# Mutating a minibinder against SepF

The target is the cell division protein SepF from Cyanobium, possibly a single domain of it.

Target sequence: MQSPFGDWLPEVVVFHPIGFEDAQAIVEAVRELKTAVVHAGAMDRAEAQRLIDFVAGGVCAIDGQAECLDPLTFVFAPEVIALQRDRPAES

Starting minibinder: SPKELIEWMKELVKERGNSEKSIIAYLGVLKALGPEELKEEFGEYFEEVPTDEDIDEAAREALREVVEEGLSLDEAEEAFARRLKEAIERRRQ

Predicted complex (target, then binder):
Amino acid sequence: MQSPFGDWLPEVVVFHPIGFEDAQAIVEAVRELKTAVVHAGAMDRAEAQRLIDFVAGGVCAIDGQAECLDPLTFVFAPEVIALQRDRPAES
Amino acid sequence: SPKELIEWMKELVKERGNSEKSIIAYLGVLKALGPEELKEEFGEYFEEVPTDEDIDEAAREALREVVEEGLSLDEAEEAFARRLKEAIERRRQ
Repeated sequence: MQSPFGDWLPEVVVFHPIGFEDAQAIVEAVRELKTAVVHAGAMDRAEAQRLIDFVAGGVCAIDGQAECLDPLTFVFAPEVIALQRDRPAES
Repeated sequence: SPKELIEWMKELVKERGNSEKSIIAYLGVLKALGPEELKEEFGEYFEEVPTDEDIDEAAREALREVVEEGLSLDEAEEAFARRLKEAIERRRQ
């Protein structure tokens, strides 16, 4: 039962970016069908926001998903990964 | 570098068939580069570093054109650059 699925396993990569140049690697992880957890707390607040906006744009461009946990912490997932909230976002 | 990020982002849009969604996302990426990087990449036609307000206005106006006119990726980039130049020039008055 495991052989047809053994070559691909979902991965979660945790990023602690230190500069805007880390943005491409985060989007590439999602493009490679990995889920990226990003905590930008080590960056200057304005630069962190620009990084997060860039990554969100890149992920959106490849039909990925983004969930905001707080202003500096995001989860980005590829379209094929079921990303769920523990509570409905209805209000 | 900003240039490399921009070209990489264009390749992503092309991989998604240049969909309207991906072109709109590209404008968001351009906006996210920020004042100094945008001056470097698009500053051949203007001499002043854009403010965040210039950038927001340019992105909003380019987005409207993409949605209303169905712009290609290259046309969307040109619209953003044109709107950015216009916003800077209005402010220099």

Every structure and binding outcome here comes from computation, and none from experiment.

## P2F

The binder's P2 sits in the loop before helix 1 and has no steady contact with SepF. What does an aromatic ring do here?

Result: Predicted binding is weaker than for the starting design, which remains the running best. The mutant cannot be placed reliably on the target, and the contacts do not explain why.

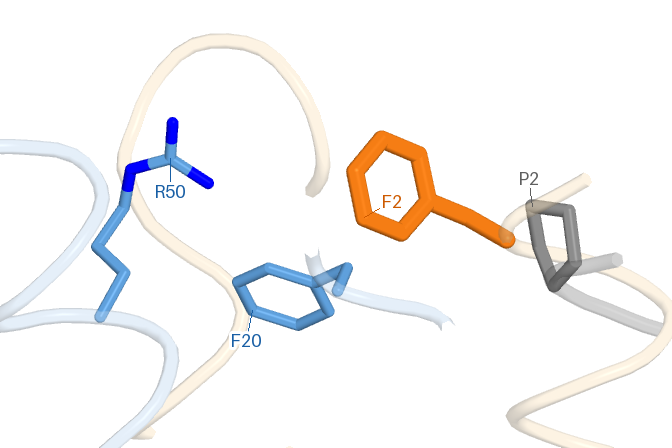
P2F near target F20 and R50, with the old side chain in gray, the new one in orange and target residues in blue. Throughout, dashed lines are the polar contacts of just the one model drawn; the text follows the consensus of the predictions, so the two can differ.

## K21R/V29E/A32K/L33F

On binder helix 2, K21 forms a salt bridge with target D63. V29, A32 and L33 all touch target F54, and the backbones of the last two hydrogen-bond to target R50. How does this face respond to more charge and bulk?

Result: This is a predicted loss, with no dependable binding mode. Charged groups may be a poor match for the nonpolar ring of target F54, though no mutation is tested alone.

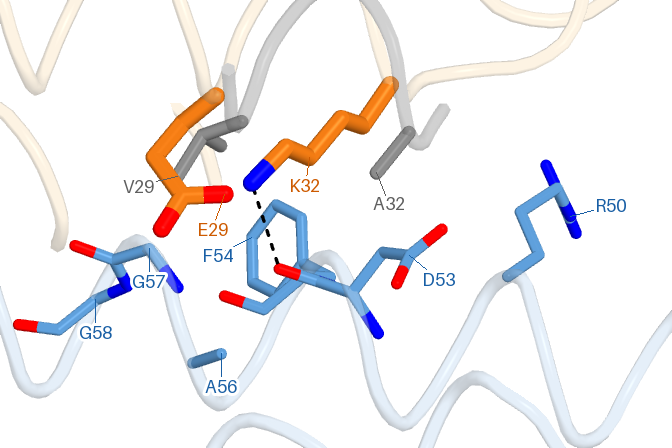
V29E and A32K beside target R50, D53, F54 and G57.

## L12S/R16K/K21P/E37D

L12, on binder helix 1, rests against target R31 and I62. The binder's R16 and K21 pair with target D63, and its E37, on helix 3, pairs with target R50. What follows when all four change?

Result: Predicted affinity decreases, and the binder's position becomes uncertain. R16K and E37D preserve charge, so likelier causes are the loss of leucine's nonpolar surface and a proline that removes a charge and may distort helix 2.

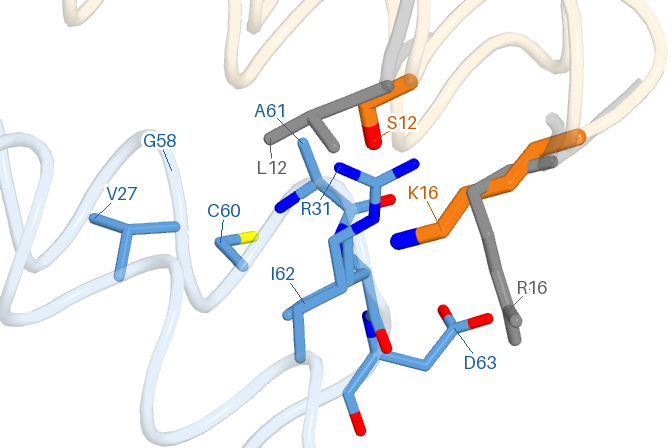
R16K and L12S overlaid on the earlier pose, near target R31, I62 and D63.

## L5F/L33I

Binder L5, on helix 1, touches target F20, Q24 and F54, while binder L33 meets the same two phenylalanines from helix 2. Does a different pair of hydrophobic side chains matter?

Result: The design is about level by the score, and the start remains the running best. F5 keeps leucine's partners and adds target A23 and V27. I33 still touches target F54 but gives up F20 and the hydrogen bond to R50, so the two changes may cancel.

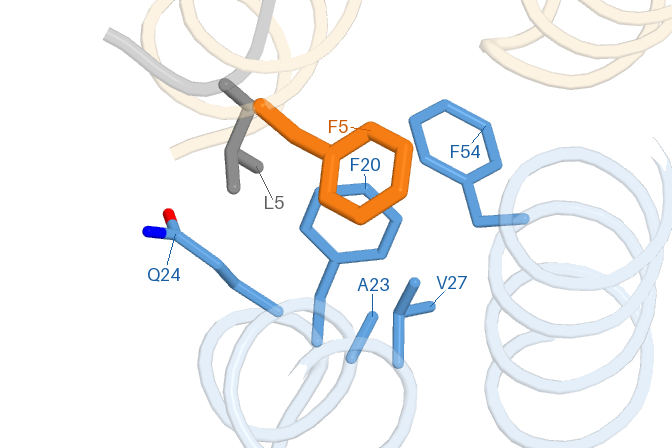
L5F among target F20, A23, Q24, V27 and F54.

## L5K/M9T

Binder L5 lies against target F20, Q24 and F54, and one helical turn later M9 covers target G58. Can polar residues fill these roles?

Result: Predicted binding is weaker, and no clear complex emerges. Lysine probably pays a price for shedding water beside the aromatic rings, and threonine may lack methionine's reach.

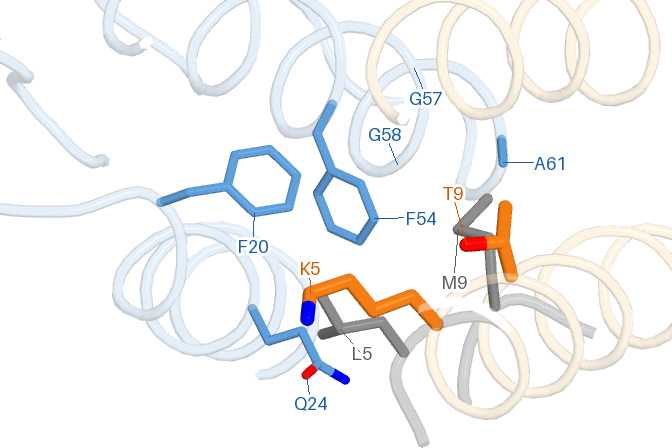
L5K and M9T with target F20, Q24, F54 and G58.

## M9Q/E15Q/R16Q/K21N

Binder E15 forms a salt bridge with target R31, as binder R16 and K21 do with target D63. The binder's M9 lies over target G58. What if all four become neutral amides?

Result: The design is inferior by the score and has no well-defined placement. Amides can make hydrogen bonds but not salt bridges, so lost charge pairing is a plausible cause, along with a more polar position 9.

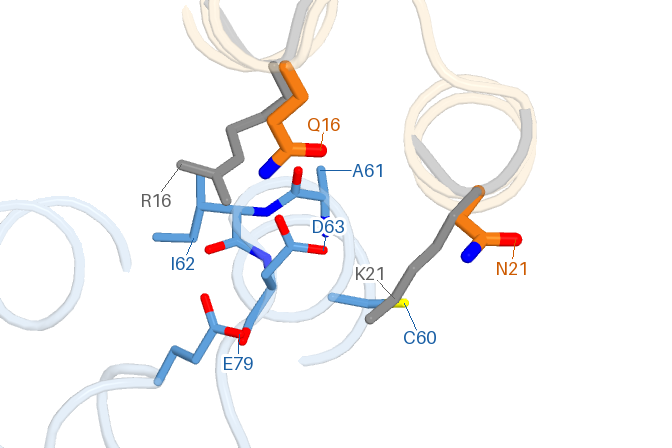
K21N and R16Q superimposed on the earlier pose, beside target C60, I62 and D63.

## L12E/L33R

Binder L12 contacts target R31 and I62, and binder L33 contacts target F20, F54 and R50. How do charges fare in place of these leucines?

Result: Predicted affinity decreases, leaving no trustworthy contacts to inspect. Glutamate could in principle pair with target R31, but both mutations remove hydrophobic surface, and the new arginine may be repelled by target R50.

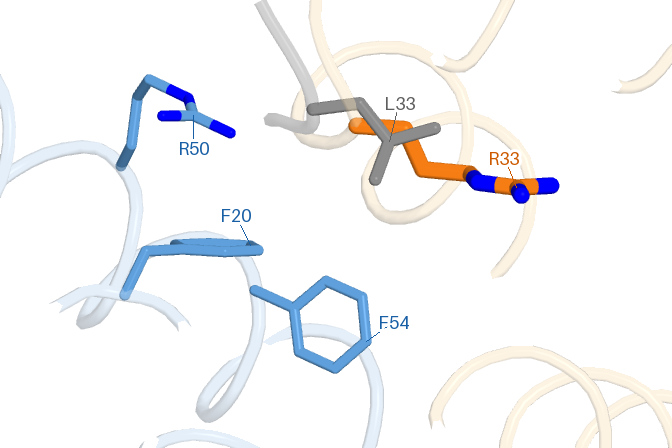
L33R next to target F20, R50 and F54.

## R16E/K21W/A25R/A32I

The binder's R16 and K21 share target D63. Along binder helix 2, A25 sits against target C60 and A61, and A32 against target D53 and F54. What comes of one charge reversal and three larger side chains?

Result: The outcome is a predicted loss, with the docking unresolved. Target D63 would face an acid in place of two positive partners, and the alanine sites may have little spare room.

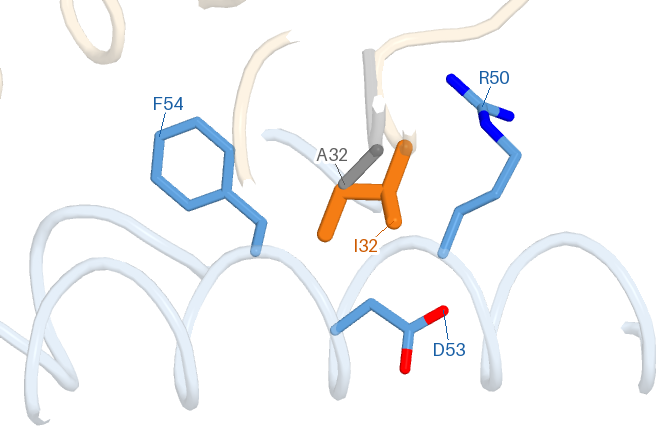
A32I laid onto the earlier pose, with target R50, D53 and F54.

## S22D/V29L/A32I/L33P

All four sites lie on binder helix 2, where S22 touches target A61 and the other three gather around target F54. How does SepF receive this reshaped helix?

Result: Binding is predicted to be weaker, and no convincing arrangement is found. Proline is a natural suspect because it cannot donate a helical backbone hydrogen bond, but any of the mutations could contribute.

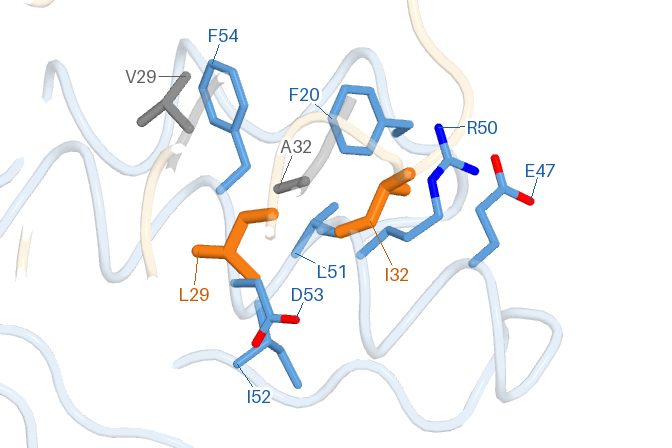
A32I and V29L overlaid on the earlier pose, near target F20, R50, D53 and F54.

## L5F/W8H

Binder W8 spans target Q24, V27, E28 and F54 and hydrogen-bonds to E28. Its helix 1 neighbor L5 touches target F20, Q24 and F54. Can a ring at position 5 pair with a smaller one at position 8?

Result: By the score the design is inferior, and its orientation is uncertain. Since L5F was tolerated alongside L33I, suspicion falls on histidine, which offers much less surface than tryptophan.

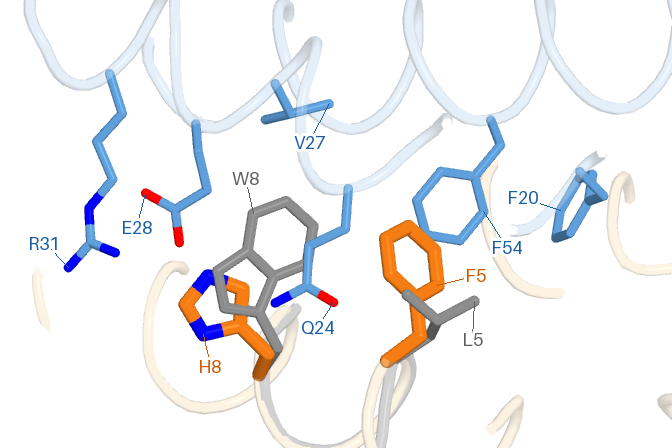
W8H and L5F set on the earlier pose, with target F20, Q24, V27, E28 and F54.

## M9F

M9 reaches from binder helix 1 to target G58. Is phenylalanine, also hydrophobic, a suitable substitute?

Result: This mutation alone brings a predicted loss, without a reliable pose. Shape may be the issue, since methionine can bend to fit against the target helix where a rigid ring cannot.

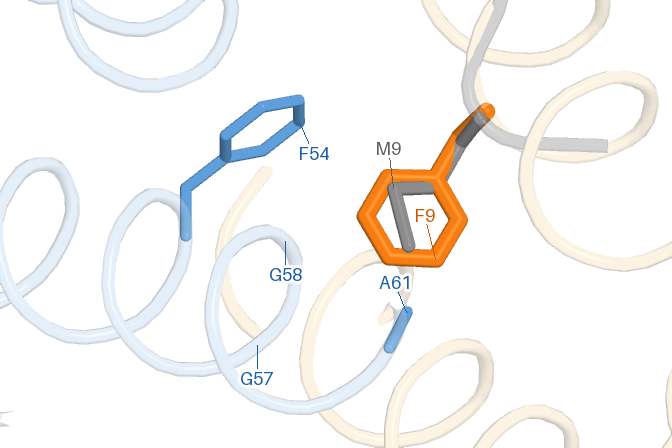
M9F facing target F54, G57, G58 and A61.

## R16L

On binder helix 1, R16 leans on target I62 and forms a salt bridge with target D63. What happens with a purely nonpolar side chain?

Result: Predicted affinity decreases, and the complex is poorly defined. Leucine might suit target I62 but cannot pair with D63, suggesting that arginine's charge or reach matters.

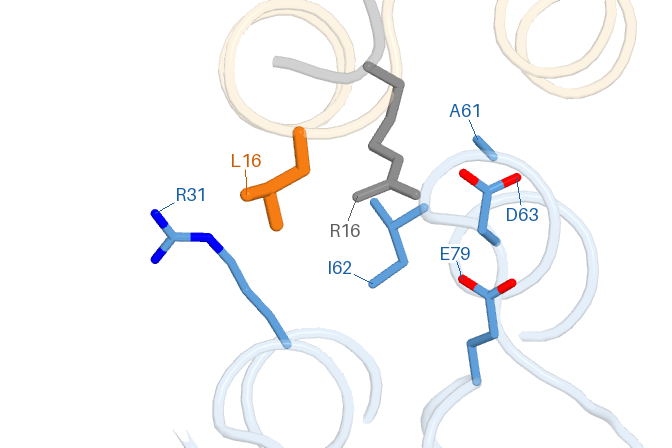
R16L near target R31, I62 and D63.

## W8H/K21F

Binder W8 covers target Q24, V27, E28 and F54, while binder K21 touches target C60 and pairs with D63. How do histidine and phenylalanine compare?

Result: Predicted binding is weaker, with no settled placement. W8H again appears in a losing design, though removing the lysine's charge could matter too.

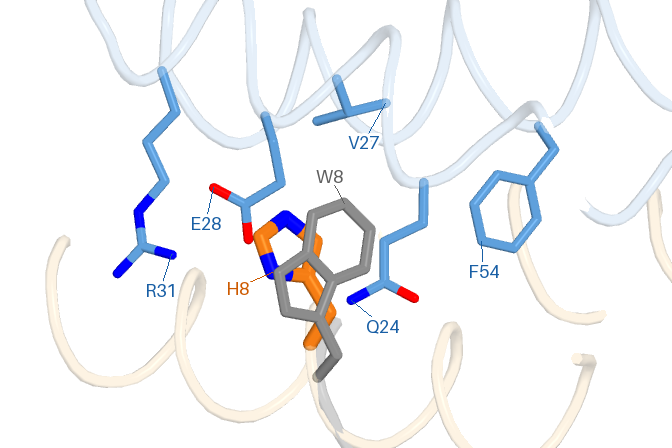
W8H superimposed on the earlier pose, among target Q24, V27, E28 and F54.

## W8P/K21Q/S22Y/A32Y

Alongside binder W8 and K21, partners of target E28 and D63, this design changes two small binder residues: S22, by target A61, and A32, by target D53 and F54. What is the effect of moving aromatic bulk from helix 1 to helix 2?

Result: It is a predicted loss, and the new contacts cannot be assigned. Proline removes the tryptophan's broad surface and probably disturbs helix 1, while the tyrosines may crowd the interface.

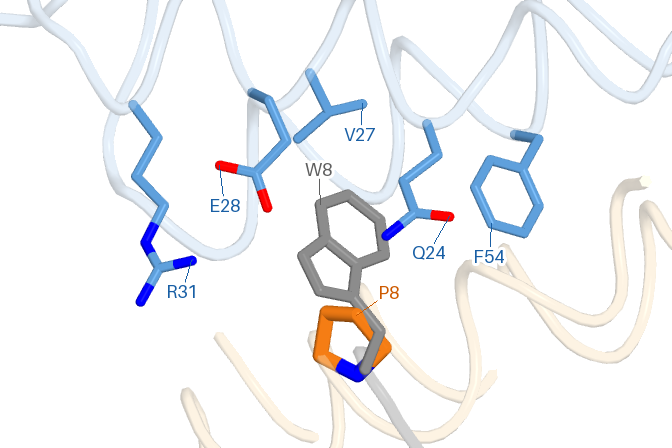
W8P laid onto the earlier pose, near target Q24, V27, E28 and F54.

## K21W/V29Y

Binder K21 meets target C60 and D63, and binder V29 meets target F54 and G57. Do two large aromatics suit helix 2?

Result: The design scores as inferior and lacks a credible pose, so the start is still the running best. Tryptophan cannot keep the salt bridge, and tyrosine may be too rigid and wide to lie against the target helix.

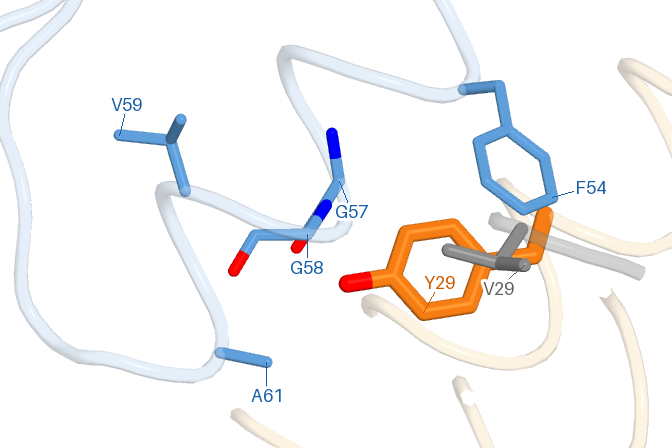
V29Y beside target F54, G57 and G58.

## S1M/I6F/A25G/G28Q

Binder A25 touches target C60 and A61. The other binder sites have no steady target contact: S1 at the N-terminus, I6 on helix 1 and G28 on helix 2. What do these mostly peripheral mutations do?

Result: The predicted gain is large, and this becomes the running best with all four mutations carried forward. M1 reaches target F20 and F54, Q28 meets target G57, and G25 only grazes target G57, C60 and A61. F6 makes no steady contact.

Elsewhere, binder M9 gains target F54, binder W8 loses F54 and its hydrogen bond to target E28, and binder K21 trades its salt bridge for a hydrogen bond to the backbone of target G64. Glycine may let helix 2 settle differently while glutamine widens its footprint, but no single mutation can be credited.

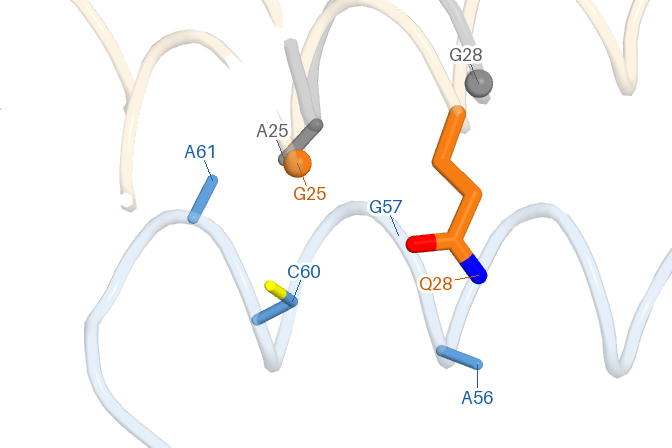
A25G and G28Q opposite target A56, G57, C60 and A61.

## V29A

In the new running best, binder V29 still lies against target F54 and G57. What does trimming it to a methyl group do?

Result: Predicted binding is stronger, and V29A joins the running best. Alanine keeps both contacts. Binder W8 recovers target F54 and its bond to E28, and binder L33 regains target F20, while binder M1 loses its contacts and L5 leaves F20. Alanine favors helices more than beta-branched valine does, and removing that branch may ease the fit.

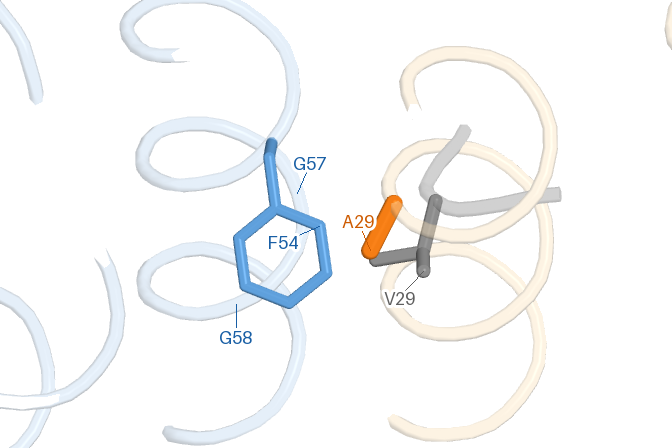
V29A with target F54, G57 and G58.

## L33A

Binder L33 nestles against target F20 and F54, and its backbone hydrogen-bonds to target R50. How does alanine fare here?

Result: Predicted affinity decreases, so the running best keeps leucine. A33 only brushes target F20 and R50, and neither it nor binder W8 touches target F54. Leucine's bulk seems necessary to reach this aromatic patch.

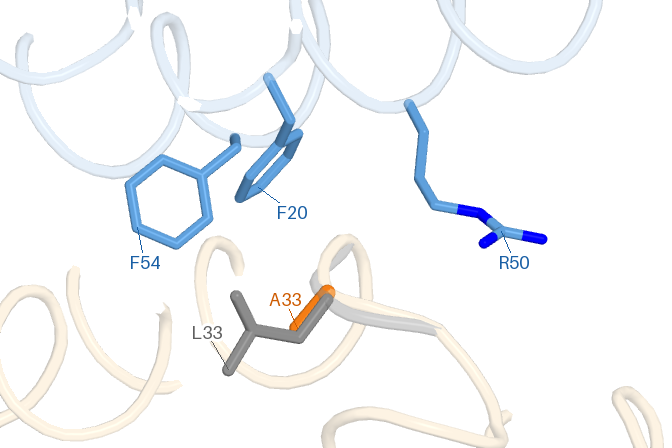
L33A beside target F20, R50 and F54.

## A29M/E47D

Binder A29 contacts target F54 and G57, while binder E47 sits in a loop with no steady target contact. What happens when the first grows and the second shortens?

Result: Predicted affinity increases greatly, making this the running best. M29 keeps target F54 and G57 and extends to G58, while D47 stays out of the interface. Binder Q28 touches target G57 and hydrogen-bonds to the backbone of target D53, and binder E11 gains a salt bridge with target R31. Binder L5 lets go of target Q24 and F54.

Methionine is the likelier contributor, although it is not tested alone. Like alanine it is unbranched and suits a helix, and its flexible chain can lie across the space left by the target's glycines.

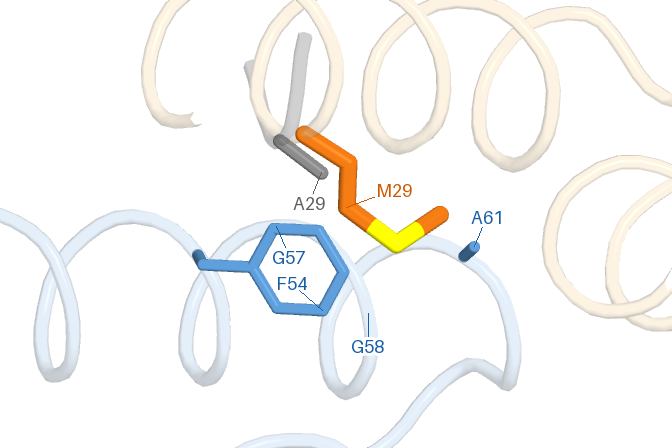
A29M against target F54, G57, G58 and A61.

## S1M/I6F/A25G/G28Q/V29M/E47D together

The overall best design carries these six mutations. Its predicted binding is far stronger than the start's, and its interface is modelled with confidence.

Final minibinder: MPKELFEWMKELVKERGNSEKSIIGYLQMLKALGPEELKEEFGEYFDEVPTDEDIDEAAREALREVVEEGLSLDEAEEAFARRLKEAIERRRQ

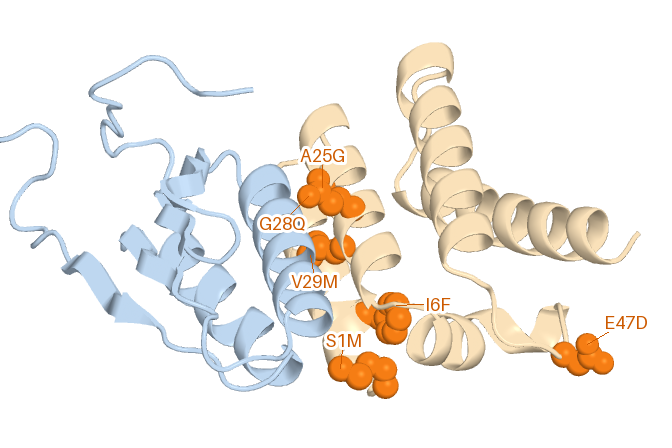
The final complex, with the target in pale blue, the binder in pale orange and side chains that differ from the start as orange spheres.

## What SepF wants from a binder

The predictions favor a hydrophobic center around target F54, supplied by binder W8, M9, M29, A32 and L33. Position 8 suits a broad ring that can also hydrogen-bond to target E28, position 9 prefers methionine to phenylalanine, and position 33 prefers leucine to alanine. Opposite target G57 and G58, position 29 does best with an unbranched, nonpolar side chain. Binder L12 extends the nonpolar contact to target I62.

Around that center, the favored design matches charges: binder E11 and E15 face target R31, and binder R16 and K21 face target D63. Binder Q28 bonds to the backbone of target D53, and the binder backbone at 32 and 33 bonds to target R50. Binder positions 22, 25 and 32 stay small.

The predictions disfavor charges in the hydrophobic center, removal of target D63's positive partners, prolines in the contact helices and large rings along the binding face of helix 2. Most of these warnings come from combined mutations, so they are less certain than the predicted losses for M9F, R16L, L33A and, away from any steady contact, P2F.